The target was a cyclic nucleotide-binding domain-containing protein from Alphaproteobacteria, possibly represented here by a single domain. The binding site lay mainly along its C-terminal helices and extended onto neighbouring loops and strands. The binder was a helical miniprotein of 94 residues. All structures and binding outcomes described here were predicted computationally, not measured.

Target sequence: MTLDDEIENLKRIPLFSAFEPAALQLLAFSLETRLLRANEVLFRCGEESDGGFVLILGSVGLLTNGEKNVSHVVRPWALIGEMALVAPSRRPVTARAVEPSTVLKITRSFFHQLLEQHPGTAAQVHEFFRKRLMNFARHAASGLAGA

Starting binder sequence: MKKKELEKIEKKYQKFLKKLKKEKDPKNRVKIFAKKVFEINKELKKNPKDFEIYKKLLAEAFKLFDELLDFFRENPSEENNKLYKLLIKRFFFF

Predicted starting complex, target first:
Amino acid sequence: MTLDDEIENLKRIPLFSAFEPAALQLLAFSLETRLLRANEVLFRCGEESDGGFVLILGSVGLLTNGEKNVSHVVRPWALIGEMALVAPSRRPVTARAVEPSTVLKITRSFFHQLLEQHPGTAAQVHEFFRKRLMNFARHAASGLAGA
Amino acid sequence: MKKKELEKIEKKYQKFLKKLKKEKDPKNRVKIFAKKVFEINKELKKNPKDFEIYKKLLAEAFKLFDELLDFFRENPSEENNKLYKLLIKRFFFF
Repeated sequence: MTLDDEIENLKRIPLFSAFEPAALQLLAFSLETRLLRANEVLFRCGEESDGGFVLILGSVGLLTNGEKNVSHVVRPWALIGEMALVAPSRRPVTARAVEPSTVLKITRSFFHQLLEQHPGTAAQVHEFFRKRLMNFARHAASGLAGA
Repeated sequence: MKKKELEKIEKKYQKFLKKLKKEKDPKNRVKIFAKKVFEINKELKKNPKDFEIYKKLLAEAFKLFDELLDFFRENPSEENNKLYKLLIKRFFFF
């Protein structure tokens, strides 16, 4: 896969779709590949996070603490653990490869350095997460009424 | 100026964190968290150009979310497990 192909596919991910071209190129150039065997755990619920992952091949199942079965399957191209890019957090789910899979690792420290060097992209990322938090707050209030 | 503003933000966060930790009812904890998110959103919109303030407010919001989830992890039940899944599904960012 070429760097240009990687950049085009990264744009399909909502967080990265508003990145300035220079920021996206640096991101794509800097990602570290990790291969997962079927059933290999990417991270466990409750673990301290140090960043996120982009799934580029295969599939990853997500499990909440105490679940016996995969509750949701993530497919390429998708970002897993996007909150961990912004702030330290504990993993809310266990992530496990359903089949042989490939992920690209993005550390929080690298992500912050990238945003510091690209203020326009930083503004877009902050707005993205602000909207996420607002959407959550609305649904949380609504969901309690229905739950 | 910035240091003083950051200290004020941290003090408000710590006061709210104590309030959240005292609430034992799981649905009320979610309501309190949601109310704080609305307040944080107002502050974020006031400081859209200040990267450090924006970053601190977002980090505090995510840390409050972790504290909310810790309650459900520490107090498992059929009801709490359902609420946990709902929160993860609504807030989840895969």

The first mutant combined p.Asn41Ile, p.Ala61Arg and p.Tyr84Trp, and its predicted affinity was much lower than that of the starting design. Ile41 gave up the asparagine's hydrogen bond to target Arg130, and Trp84 lost the tyrosine's bond to the backbone of target Pro92. Ala61 had rested against target Leu133, which the long, charged arginine only grazed. The binder also shifted on the target, and no single mutation could be blamed.

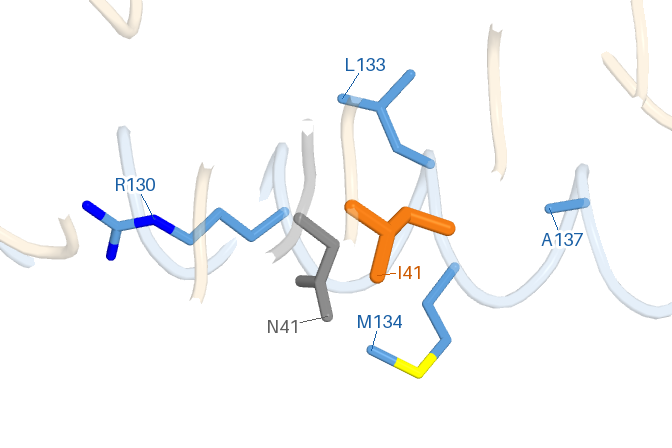
The p.Asn41Ile site, with the old side chain in gray, the new one in orange and target Arg130, Leu133, Met134 and Ala137 in blue. Dashes in these pictures mark polar contacts in a single prediction; the text goes by what most predictions agree on, which may be fewer bonds.

With p.Ile88Leu alone, computed binding went up. Both isomers lay against target Pro92. Elsewhere, binder Leu86 picked up target Leu144 as binder Lys27 and Lys31 released it. Moving the side-chain branch may have let the fourth helix settle differently, although the contacts offered no clear explanation. This mutant became the current lead.

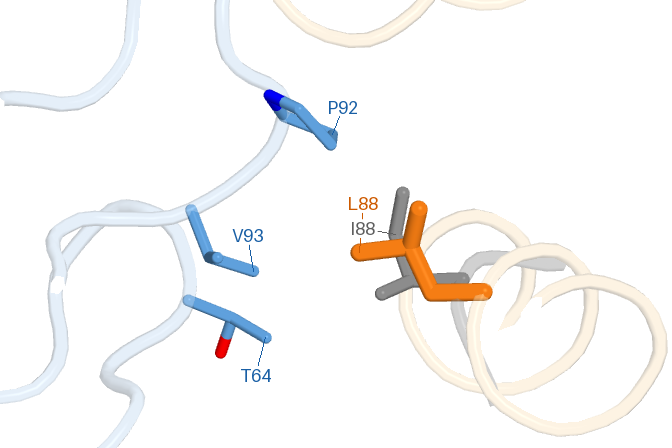
Binder p.Ile88Leu beside target Thr64, Pro92 and Val93.

Adding p.Phe62Trp, p.Asp70Glu and p.Leu86Met left predicted affinity about the same. Trp62 kept the phenylalanine's hydrophobic partners, target Met83, Val86, Phe129 and Leu133, and also reached Arg132. Glu70, like the aspartate, hardly met target Arg90, while binder Met86 exchanged target Leu144 for His139 and Ala140. The larger ring was apparently accommodated, but the set was not kept.

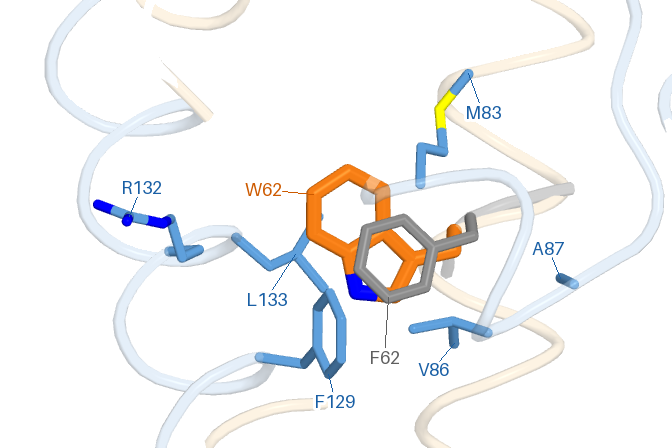
Binder p.Phe62Trp among target Met83, Val86, Phe129, Arg132 and Leu133.

Predicted affinity was higher for the mutant carrying p.Lys55Tyr, p.Phe65Ile and p.Phe91Lys. Lys55 had made little contact, whereas Tyr55 lay against target His112 and His126 and hydrogen-bonded to the latter, as suits a ring with a polar tip. Ile65 retained target Phe136 but released target Met83. Lys91 had no stable partner, although the phenylalanine had touched target Met83, Leu133 and Phe136. The new tyrosine contacts or reduced aromatic crowding might have outweighed that loss. All three mutations entered the current lead.

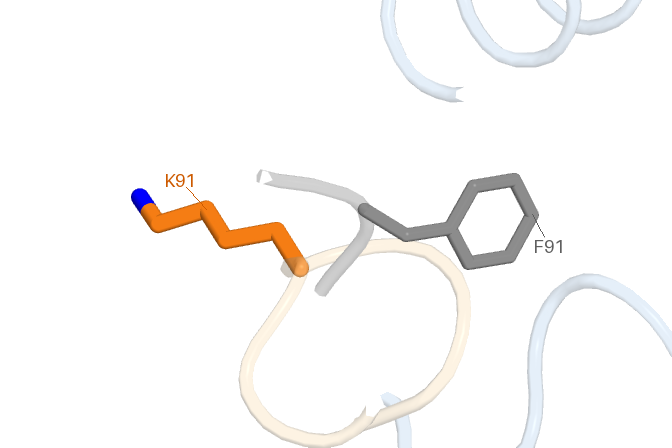
Binder p.Phe91Lys, with the old binder laid onto the new pose and no target residue near enough to be drawn.

The combination of p.Ala34Gly, p.Tyr54Lys and p.Ala61Glu sent computed binding sharply down. Position 34 remained at the margin of target Ala137, though glycine tends to destabilize a helix. Lys54 still touched target His126 but lost the tyrosine's hydrogen bond to its backbone. Glu61 placed a carboxylate against target Leu133, where shedding water would probably be costly. Position 61 had now received a charge in two mutants with much weaker predicted binding, both times alongside other mutations.

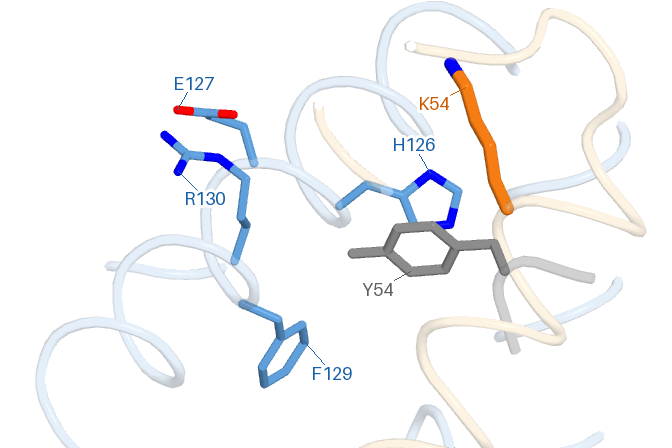
Binder p.Tyr54Lys near target His126, Glu127, Phe129 and Arg130.

The charge reversal p.Arg90Glu had no appreciable effect on predicted affinity and was not retained. Like the binder's arginine, the glutamate lay along target Phe136 and His139 and hydrogen-bonded to the histidine. Both residues offer an aliphatic stem and a polar end, so the sign of the charge seemed unimportant here.

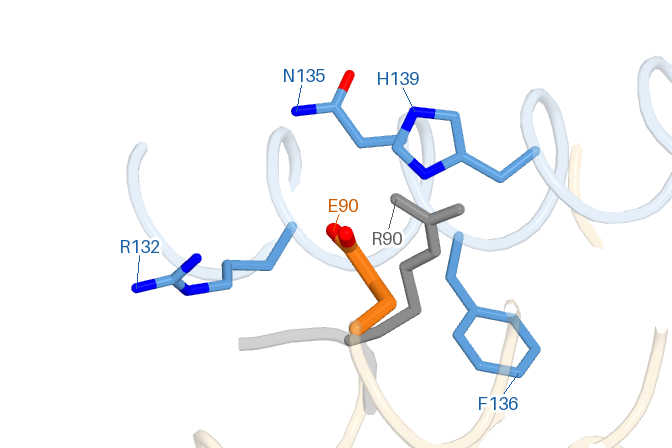
Binder p.Arg90Glu with target Arg132, Asn135, Phe136 and His139.

Computed binding also held steady with p.Asn41Glu. The glutamate preserved the asparagine's contacts with target Arg130 and Met134 and added a salt bridge to Arg130. Meanwhile, binder Leu44 lost touch with that arginine, and binder Tyr55 lost its hydrogen bond. A salt bridge competing with water often yields little, which may explain why the current lead stood.

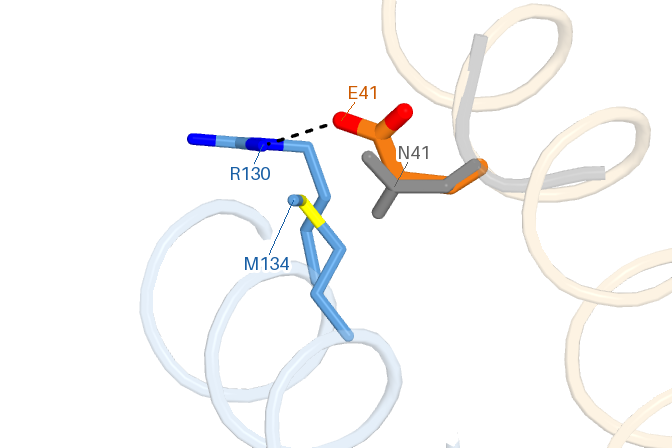
Binder p.Asn41Glu next to target Arg130 and Met134.

A mutant with p.Leu44Asn, p.Arg73Tyr and p.Leu87Phe had lower predicted affinity. Leu44 had leaned on target Arg130, but the asparagine found no lasting partner. Neither did Tyr73, which replaced an arginine that only brushed target Asn65. Phe87 kept target Ala140 while trading Phe136 for Leu144. The binder moved, and its Asn41 and Lys45 also lost contact with target Arg130. The larger ring at 87 may have displaced it, but the three effects were not separated.

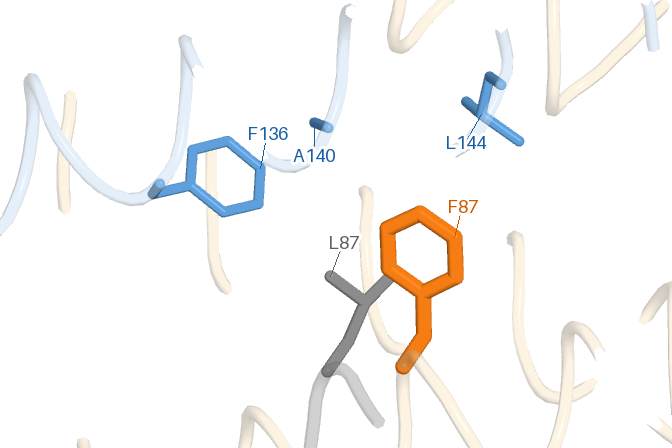
Binder p.Leu87Phe facing target Phe136, Ala140 and Leu144.

After p.Tyr54Val, predicted affinity was essentially unchanged, and the current lead was kept. Valine still touched target His126 without the tyrosine's hydrogen bond to the backbone. Both ring and bond therefore appeared dispensable, and losing them was unlikely to account for the earlier drop in the mutant containing Lys54.

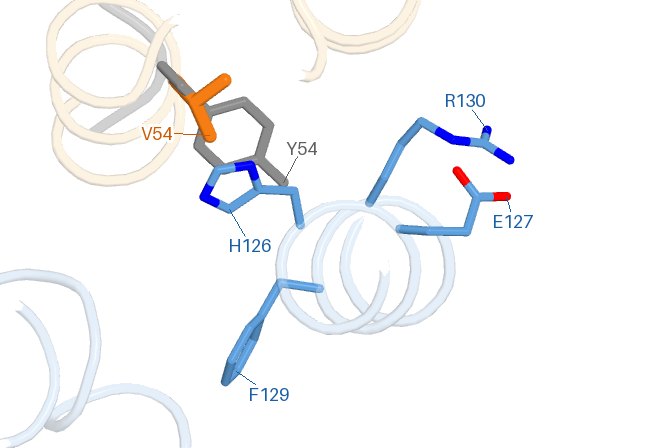
Binder p.Tyr54Val near target His126, Glu127, Phe129 and Arg130.

Together, p.Phe51Tyr, p.Leu83Met and p.Leu88Val made computed binding go up. Tyr51 kept target Glu116, Ala122 and His126 but no longer touched Leu115. Binder Met83 lay across target Ala140 and Gly143, small residues that leave room for a long, flexible side chain; the leucine had only skimmed Gly143. Val88 held target Pro92 and let go of Thr64. In addition, binder Lys91 now hydrogen-bonded to target Ser89, and binder Phe92 met target Pro92. The gain could not be assigned to one mutation, and all three were carried forward.

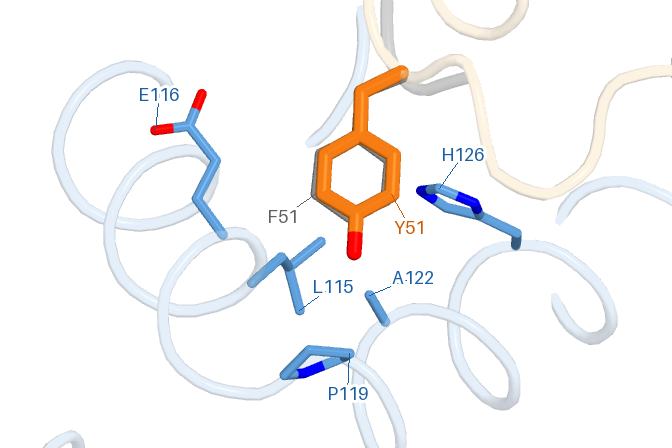
Binder p.Phe51Tyr with target Leu115, Glu116, Pro119, Ala122 and His126.

Introducing p.Pro26Arg, p.Tyr55Phe and p.Phe93Ile lowered predicted affinity. Position 26 stayed at the fringe of target Leu144. Phe55 kept both target histidines and added Val86 and Leu115, but could not hydrogen-bond to His126. Ile93 lost the phenylalanine's contact with target His72. Because the Tyr55 bond had already disappeared from other mutants without penalty, its loss was a doubtful explanation, and removal of the ring at 93 was at least as plausible.

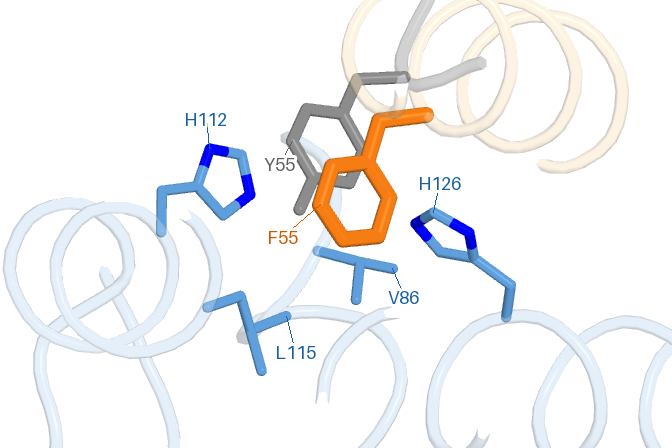
Binder p.Tyr55Phe among target Val86, His112, Leu115 and His126.

Computed binding went down with p.Ile65Phe, which restored the starting residue. Isoleucine had touched only target Phe136, whereas phenylalanine also reached target Met83 and Leu133. However, binder Phe33 lost target Ala137, and binder Met83 lost target Ala140. The ring may have wedged neighbouring surfaces apart. Being a single mutation, it showed that the smaller side chain was preferred in this background despite touching less of the target.

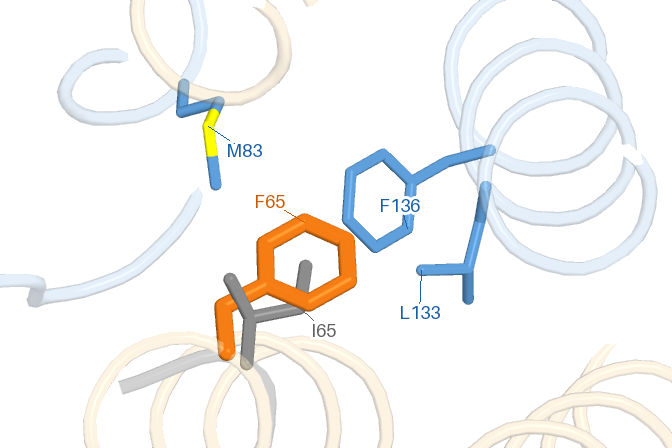
Binder p.Ile65Phe against target Met83, Leu133 and Phe136.

Predicted affinity was far lower with p.Tyr51Lys, p.Ala61Leu and p.Lys91Thr. Lys51 formed a salt bridge with target Glu116 but abandoned Ala122 and His126. Lys91 had by then been hydrogen-bonding to target Ser89 and the backbone of target Arg90; the shorter threonine made neither bond and lay against target Pro92 and Phe136. Leu61 still met target Leu133, while binder Val37 lost it. Since leucine is uncharged, bulk was a possible common fault of the replacements at 61, although none was tested alone.

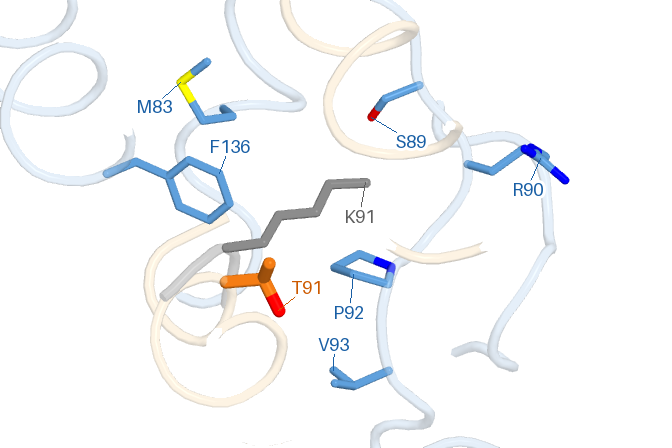
Binder p.Lys91Thr near target Met83, Ser89, Arg90, Pro92 and Phe136.

The mutation p.Met83Tyr made no clear difference to computed binding and was not adopted. Tyrosine kept the methionine's contacts with target Ala140 and Gly143, added Leu144 and hydrogen-bonded to the Ala140 backbone. In exchange, binder Lys27 lost target Leu144 and binder Leu87 lost target Ala140, so the ring seemed to take over surface that its neighbours had already covered.

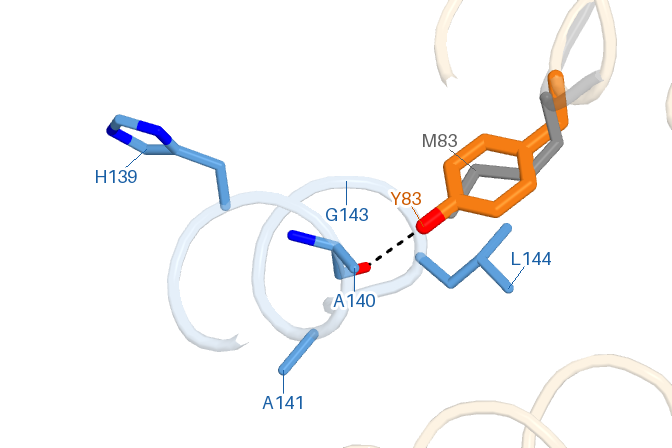
Binder p.Met83Tyr along target His139, Ala140, Gly143 and Leu144.

For p.Val88Thr, p.Arg90Ala and p.Phe92Arg in combination, computed binding went down steeply. Thr88 touched target Thr64 in place of Pro92, while Ala90 retained target Phe136 and His139. Binder Phe92 had occupied a hydrophobic patch formed by target Leu62, Val74, Ile80, Pro92 and Val93. The arginine kept only Leu62 of these and otherwise met target His72. Replacing the ring on this patch with a charged group was the likeliest cause, though it was not isolated.

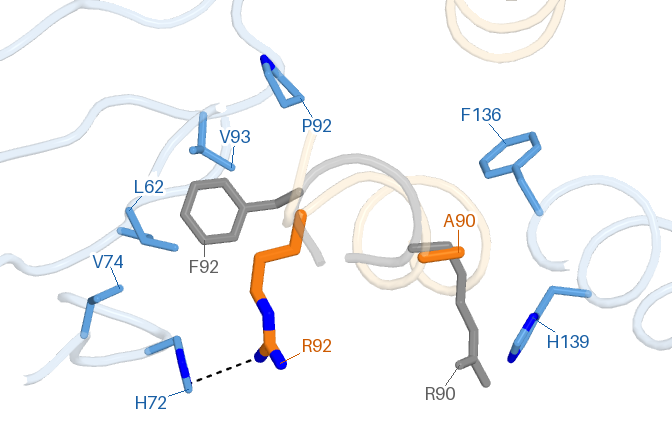
Binder p.Phe92Arg and p.Arg90Ala with target Leu62, His72, Val74, Pro92, Val93, Phe136 and His139.

Predicted affinity stayed level with p.Tyr51Leu. The leucine maintained contact with target Glu116 and His126 but not Ala122, and binder Tyr55 lost its hydrogen bond. An aromatic ring at 51 thus seemed unnecessary, though the current lead kept its tyrosine.

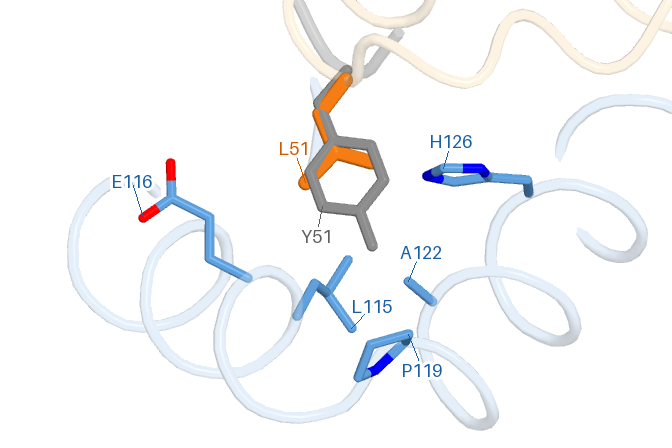
Binder p.Tyr51Leu beside target Leu115, Glu116, Ala122 and His126.

At the same position, p.Tyr51Met gave computed binding comparable to that of the current lead and was not carried forward. Methionine held target Glu116 and His126 and exchanged Ala122 for Leu115, again with loss of the binder's Tyr55 bond. This end of the site appeared to accept several sizeable, uncharged side chains.

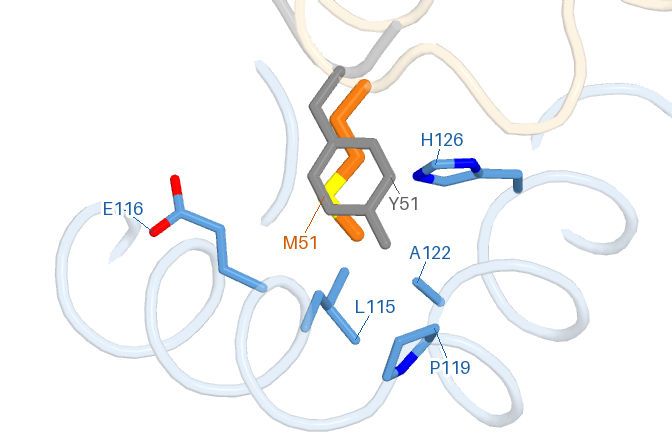
Binder p.Tyr51Met beside target Leu115, Glu116, Ala122 and His126.

With p.Ala34Val, predicted affinity was neither clearly higher nor lower, and the alanine stayed. Alanine had scarcely reached target Ala137, and valine only brushed Ala137 and Ala141. The added methyl groups evidently buried too little surface to matter.

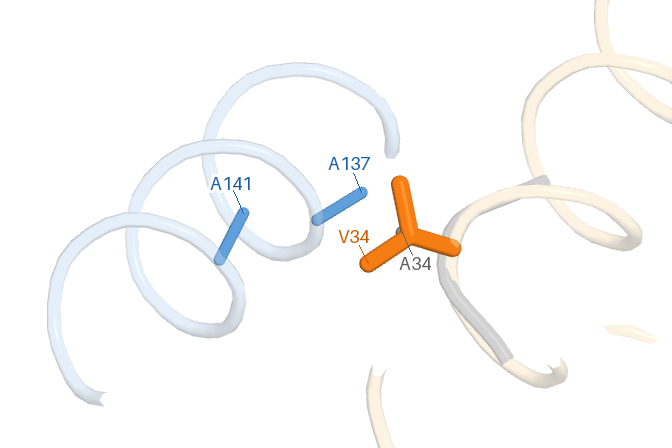
Binder p.Ala34Val opposite target Ala137 and Ala141.

The best design overall differed from the start by p.Phe51Tyr, p.Lys55Tyr, p.Phe65Ile, p.Leu83Met, p.Ile88Val and p.Phe91Lys. Its predicted affinity was much higher than that of the starting binder, and its interface was modelled with confidence.

Final binder sequence: MKKKELEKIEKKYQKFLKKLKKEKDPKNRVKIFAKKVFEINKELKKNPKDYEIYYKLLAEAFKLIDELLDFFRENPSEENNKMYKLLVKRKFFF

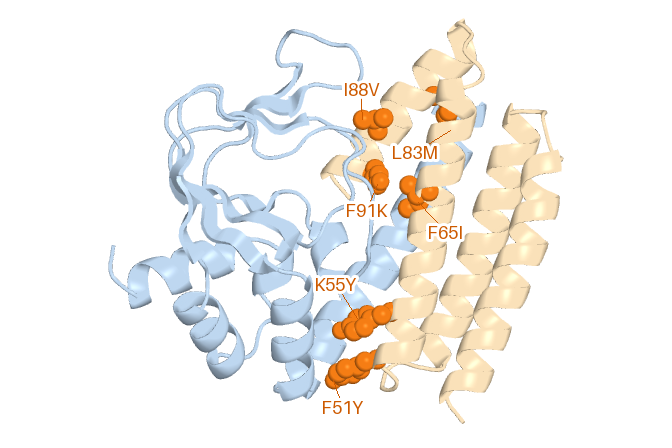
The whole final complex, with the target in pale blue, the binder in pale orange and side chains that differ from the start as orange spheres.

Taken together, the predictions favored a closely fitting hydrophobic face against target Leu133, Phe136, Ala137 and Ala140, supplied by binder Phe33, Val37, Ala61, Ile65 and Leu87. Isoleucine was preferred to phenylalanine at 65 and, on less direct evidence, alanine to larger residues at 61. Around this core, the best model placed binder Phe62 against target Met83 and Val86, binder Met83 over target Ala140 and Gly143, and binder Tyr55 between target His112 and His126. At the binder's C-terminus, the predictions favored nonpolar residues at 88 and 92 for the patch around target Pro92, a ring at 93 for target His72, and a long polar side chain at 91 to reach target Ser89, although most of this evidence came from combined mutations.

Binder position 51 accepted tyrosine, leucine or methionine, and positions 34, 41, 54, 83 and 90 each tolerated a substitution without benefit. The changes to avoid, according to the predictions, were extra bulk at 65 and probably at 61 and 87, and charged groups facing target Leu133 or the patch around target Val74 and Ile80. Adding a salt bridge or hydrogen bond at the rim was not in itself enough to raise computed binding.